Biochemist: Which surface does this minibinder cover on its target, a KTSC domain-containing protein from Cellulomonas?

The target sequence is: MFRTSAALRPRTARHDAASGTLTVRLTSVSGSSWADYEYRDVPVDVATRVTTAGVRLRAALLEHVVDRYAVRRCGTPRWVEPVDIGRG

The 89-residue starting binder is: SEEEEDDAYAREVLDEVERAPGDPDVIYQLAQVIIGDLAIYRKFRGRIQRVMRRVSLAAFRRQADAIFRNNPEMARRAEAIIADLAAAR

This is the structural model for those sequences.
């Protein structure tokens, strides 16, 4: 996850407590590209440290998640044009 | 400095909201930052209020709930922030 590019950064971290899956989305600076990483069997207390980290999301992931849980990359990156405002 | 990096991250999130105010992942990231970090909310409150005029409060609430519903302290903070944003409209 964090070895790919200095330009990619964690954008969101979503935890499914029932499955224990923590899904982390990394995006490019422009936001036009992203990749998702799924961490398995992440307990709620660990996930909470990550989801409440605010601007320190990357630091929280490095401290509590990276290299501590099995991980896989998911999906193909996708982005919607940002100026498509006003379509009802 | 860490403060400069935190501010730059917050500004990037706000820039993304301005570009894609209807994108649920962008709204999720905004909720995570401003509810997760009260110092950031207070520092950027004026700009946050302006960008939120283009964001559905219902959409913001759905994302805040997705992050924080199982954390009572953070859920209370989320409600306070939503009330503050609603009052500014």
């Amino acid at each position: 996850m964090f070895r790919t590019s200095a330009a990619l950064r964690p954008r969101t971290a979503r935890h499914d407590a029932a499955s224990g899956t923590l899904t982390v989305r990394l995006t490019s600076v422009s936001g036009s590209s992203w990749a998702d990483y799924e961490y398995r069997d992440v307990p709620v207390d660990v996930a909470t440290r990550v989801t409440t980290a605010g601007v320190r999301l990357r630091a929280a992931l490095l401290e509590h998640v990276v290299d501590r849980y099995a991980v896989r990359r998911c999906g193909t990156p996708r982005w919607v044009e940002p100026v498509d405002i006003g379509r009802g | 400095s860490e403060e400069e990096e935190d501010d730059a991250y917050a500004r990037e999130v706000l820039d993304e909201v301005e570009r894609a105010p209807g994108d649920p992942d962008v709204i999720y990231q905004l909720a995570q930052v401003i509810i997760g970090d009260l110092a950031i909310y207070r520092k950027f409150r004026g700009r946050i209020q302006r960008v939120m005029r283009r964001v559905s409060l219902a959409a913001f609430r759905r994302q805040a709930d997705a992050i924080f519903r199982n954390n009572p302290e953070m859920a209370r903070r989320a409600e306070a922030i939503i009330a503050d944003l609603a009052a500014a409209r």

Structural biologist: It covers an arginine-rich strand, Arg11 to Arg14, and a neighbouring stretch of helix and loop, Thr51 to Leu57. All structures and outcomes here are predicted, not measured.

Biochemist: With the start as our working design, what does p.Tyr28Asp do in the binder's helix 2?

Structural biologist: It is expected to reduce affinity sharply. Tyr28 lies against target Thr12, Ala13 and Arg14 and hydrogen-bonds to the Ala13 backbone. The mutant cannot be placed reliably, perhaps because a short, charged side chain covers that strand poorly.

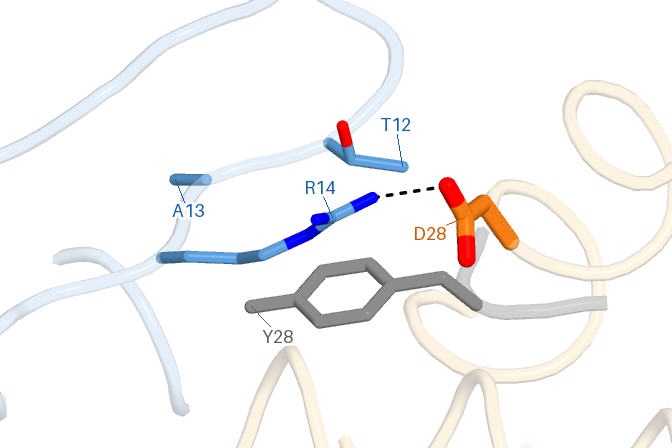
Binder p.Tyr28Asp, with the old side chain gray, the new one orange, and target Thr12, Ala13 and Arg14 blue. Dashes in these pictures mark polar contacts in a single prediction; a bond that most other predictions lack is treated as absent in the text.

Biochemist: And p.Gln32Val, one turn along?

Structural biologist: That underperforms badly in silico. Gln32 only brushes the target's strand and its Thr51, Gly54 and Leu57, yet valine leaves the binding mode uncertain. A longer, polar side chain may fit better between those segments.

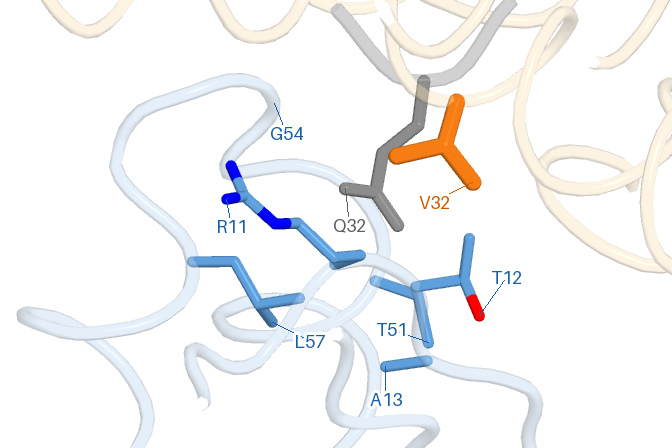
p.Gln32Val among target Arg11 to Ala13, Thr51, Gly54 and Leu57.

Biochemist: What about p.Val33Phe next door?

Structural biologist: It is expected to reduce affinity. Valine grazes target Gly54 and Val55. Phenylalanine rests against Val55, but binder Asp6 loses its packing against target Arg56, so the bulk may disturb the fit around this loop.

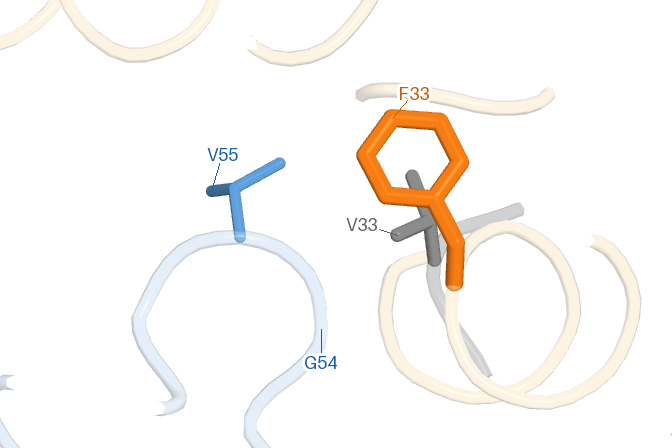
p.Val33Phe beside target Gly54 and Val55.

Biochemist: How does p.Tyr28Glu fare?

Structural biologist: This mutant underperforms in silico, with no dependable arrangement to replace tyrosine's strand contacts. A negative charge near target Arg14 apparently cannot substitute for the ring.

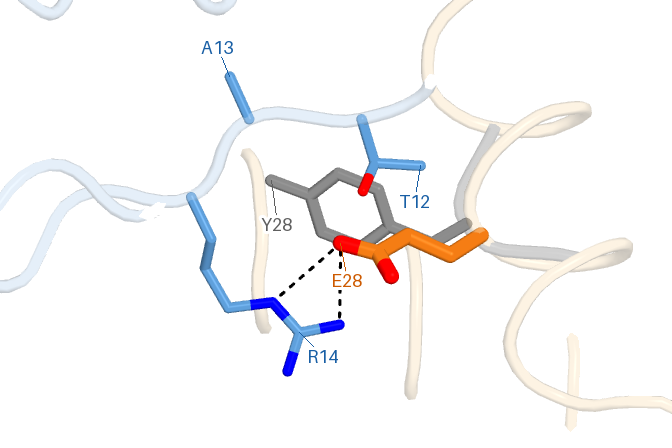
p.Tyr28Glu with target Thr12, Ala13 and Arg14.

Biochemist: In helix 1, what happens with p.Tyr9Leu?

Structural biologist: Reduced affinity is expected. Tyr9 spans both target segments, hydrogen-bonding to the Pro10 backbone and leaning on Val55. Leucine has no hydroxyl and scarcely reaches Val55. Binder Glu12 gains a salt bridge to target Arg11, but binder Glu2 and Asp6 stop packing against target Arg56.

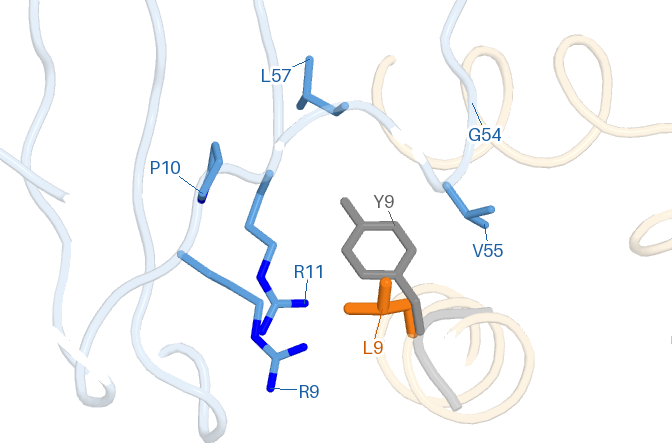
p.Tyr9Leu near target Pro10, Arg11 and Val55.

Biochemist: And p.Gln29Asp in helix 2?

Structural biologist: In silico, it underperforms by a wide margin. Gln29 lies along target Arg11 and hydrogen-bonds to it, whereas the mutant has no trustworthy placement. Aspartate may be too short to keep that contact, despite its complementary charge.

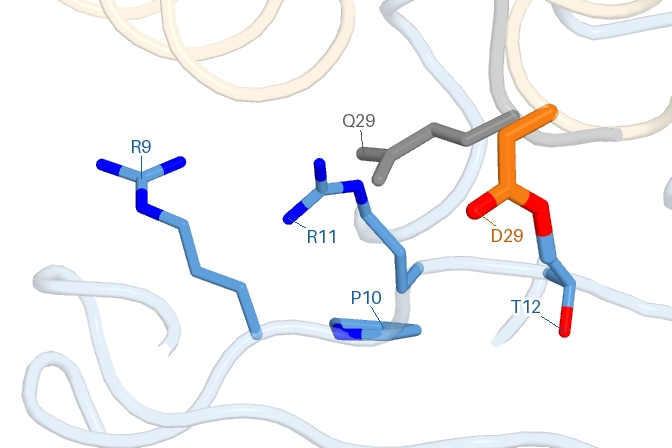
p.Gln29Asp facing target Arg9 to Thr12.

Biochemist: What does p.Tyr28Leu do?

Structural biologist: Predicted affinity is about unchanged, and the working design keeps tyrosine. Leucine still covers target Thr12 and Arg14, although the Ala13 contacts go, as does the salt bridge from binder Asp25 to target Arg14. Hydrophobic coverage therefore seems more important here than the hydrogen bond.

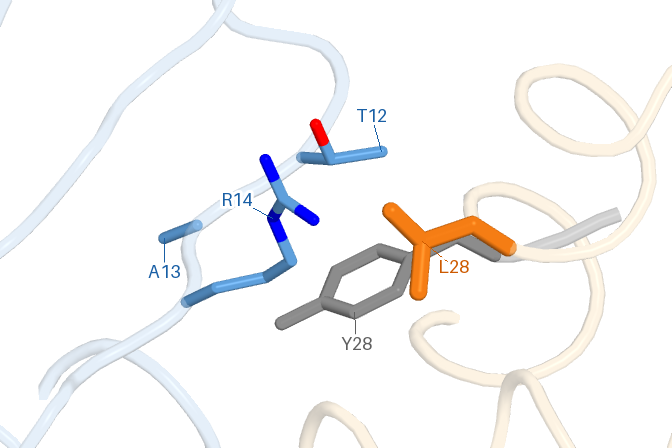
p.Tyr28Leu alongside target Thr12, Ala13 and Arg14.

Biochemist: How about p.Asp6Ala in helix 1?

Structural biologist: It underperforms in silico. Asp6 sits against target Val55 and Arg56, forming a salt bridge with the arginine. Alanine keeps only Val55, and binder Glu2 also lets go of Arg56. New contacts elsewhere, with target Arg11 and Thr12, apparently cannot compensate.

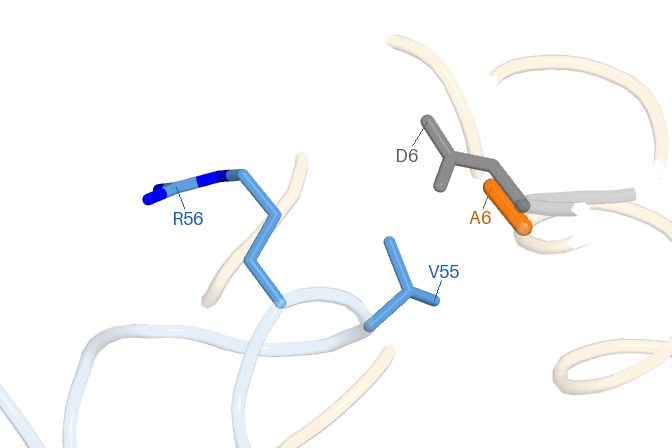
p.Asp6Ala beside target Val55 and Arg56.

Biochemist: Over in helix 4, what of p.Ile67Lys?

Structural biologist: The mutation is expected to reduce affinity greatly. Ile67 rests on target Thr51, and with lysine the complex is poorly defined. Putting a charge into that nonpolar contact is plausibly costly.

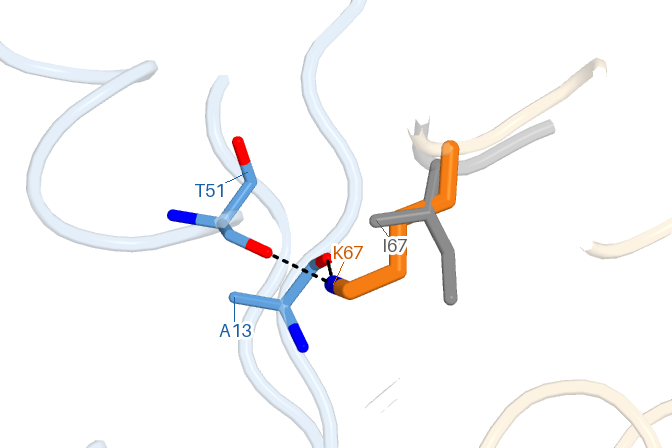
p.Ile67Lys near target Ala13 and Thr51.

Biochemist: And p.Gly36Arg in helix 2?

Structural biologist: It underperforms severely in silico. Gly36 skims target Thr52 and Gly54, and the mutant finds no convincing position. There may be little room for arginine, which also brings positive charge toward an arginine-rich surface.

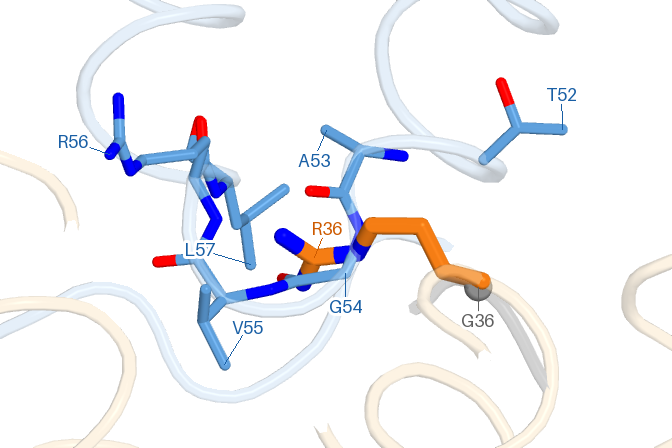
p.Gly36Arg superimposed on the working design's pose, with target Thr52 to Leu57.

Biochemist: What follows from p.Asp6Arg?

Structural biologist: A large reduction in affinity is expected. The acid that pairs with target Arg56 becomes a like charge, and no reliable complex emerges. Repulsion is a likely cause.

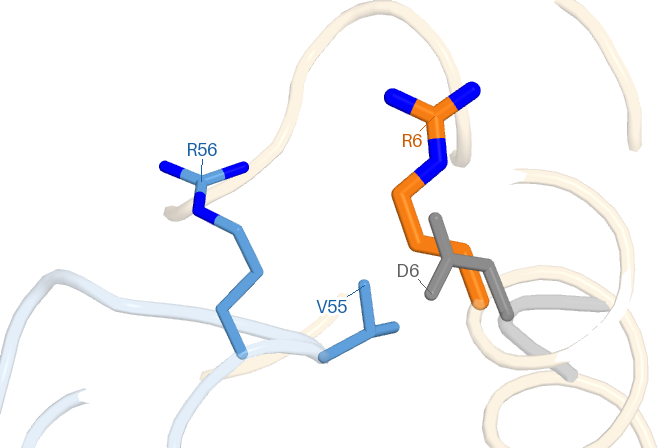
p.Asp6Arg with target Val55 and Arg56.

Biochemist: And p.Asp37Ala, in the loop after helix 2?

Structural biologist: This mutant heavily underperforms in silico. Asp37 makes only glancing contact with target Gly54 and Val55, yet alanine leaves the binder's placement unresolved. The contacts don't explain so large an effect.

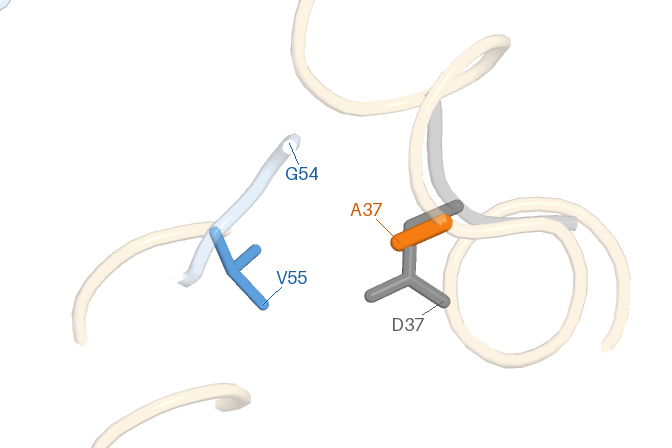
p.Asp37Ala near target Gly54 and Val55.

Biochemist: How does p.Val33Ser fare?

Structural biologist: It is expected to enhance affinity, and it becomes the working design. Serine touches target Gly54 and Val55 as lightly as valine does, so the contacts offer no clear reason. A small polar group may sit more comfortably beside the loop's backbone.

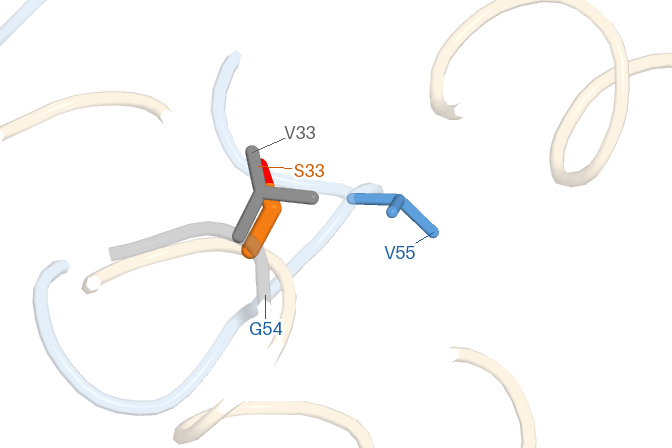
p.Val33Ser facing target Gly54 and Val55.

Biochemist: On that background, what does p.Tyr28Gln do?

Structural biologist: It greatly underperforms in silico. Glutamine keeps target Thr12 but loses the Arg14 packing and Ala13 hydrogen bond. Binder Asp25 also loses target Thr12 and Arg14, although binder Gln32 gains hydrogen bonds to the backbone of target Ala13 and Thr51. Even uncharged, a polar residue seems a poor cover for this patch.

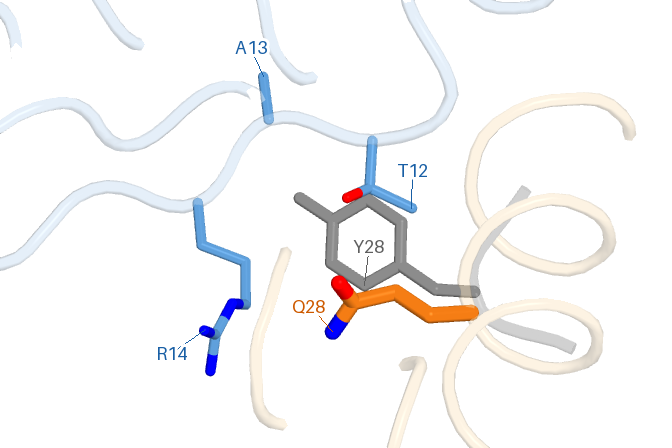
p.Tyr28Gln beside target Thr12, Ala13 and Arg14.

Biochemist: What about p.Ser33Thr?

Structural biologist: Threonine outperforms serine in silico and is carried forward. Contact with target Gly54 and Val55 stays slight. Elsewhere, binder Gln29 meets target Thr12, and binder Gln32 hydrogen-bonds to the backbone of target Ala13, while binder Glu16, Asp25 and Ile67 lose contacts with target Arg11, Thr12 and Thr51, respectively. Combining a hydroxyl with valine's shape may subtly reseat the helix.

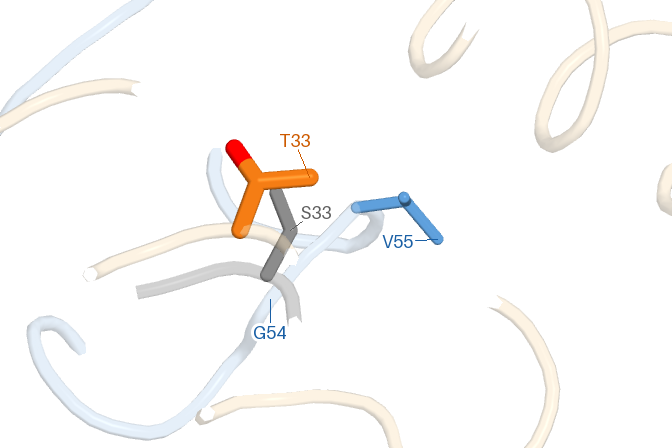
p.Ser33Thr with target Gly54 and Val55.

Biochemist: With Thr33 in place, what does p.Asp6Lys do?

Structural biologist: It is expected to reduce affinity steeply, so aspartate stays. Asp6 lies against target Val55 and forms a salt bridge with target Arg56, whereas the mutant cannot be positioned with confidence. Like arginine, lysine probably turns that attraction into repulsion.

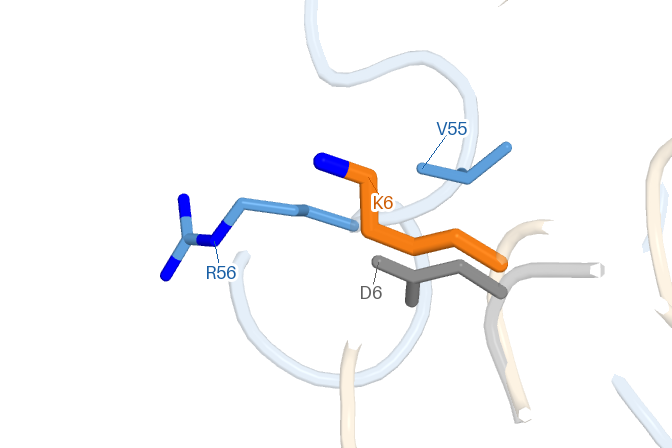
p.Asp6Lys beside target Val55 and Arg56.

Biochemist: And p.Gln29Trp?

Structural biologist: It is expected to enhance affinity and joins the working design. Tryptophan keeps glutamine's packing against target Arg11 and Thr12 and adds a hydrogen bond to the Arg11 backbone, where binder Gln32 gains one too. The indole probably suits this strand by offering both a broad face and a hydrogen-bond donor.

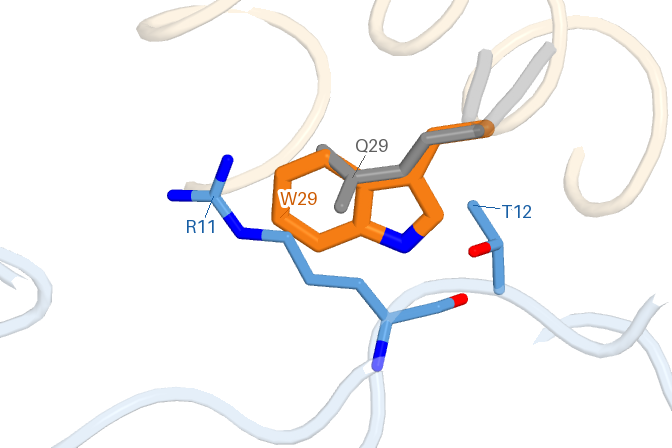
p.Gln29Trp alongside target Arg11 and Thr12.

Biochemist: Which design comes out best overall?

Structural biologist: The one carrying p.Gln29Trp and p.Val33Thr, which far outperforms the start in silico. Its sequence is: SEEEEDDAYAREVLDEVERAPGDPDVIYWLAQTIIGDLAIYRKFRGRIQRVMRRVSLAAFRRQADAIFRNNPEMARRAEAIIADLAAAR

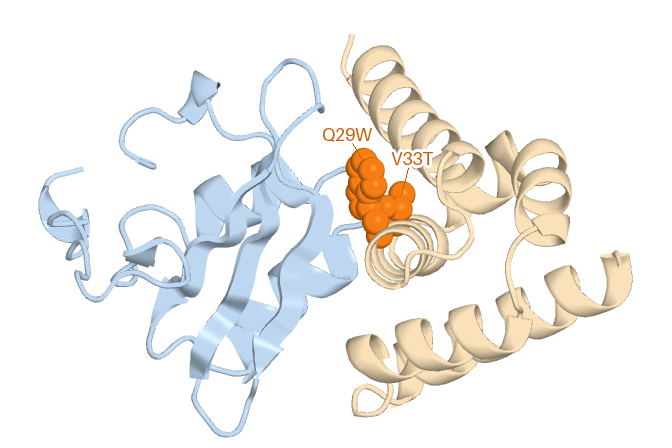
The final complex, target pale blue and binder pale orange, with binder Trp29 and Thr33 as orange spheres.

Biochemist: What does this target want from a binder?

Structural biologist: Along the target's strand, the predictions favor tyrosine or leucine at binder position 28, tryptophan at 29, and Tyr9 and Gln32 for hydrogen bonds to the target backbone. They favor an acid at binder position 6 facing target Arg56, and a small hydroxyl-bearing residue, preferably threonine, at binder position 33. They also favor keeping binder Gly36, Asp37 and Ile67, and avoiding positive charge at 6, 36 and 67, acids or glutamine at 28, aspartate at 29, and a bulky ring at 33.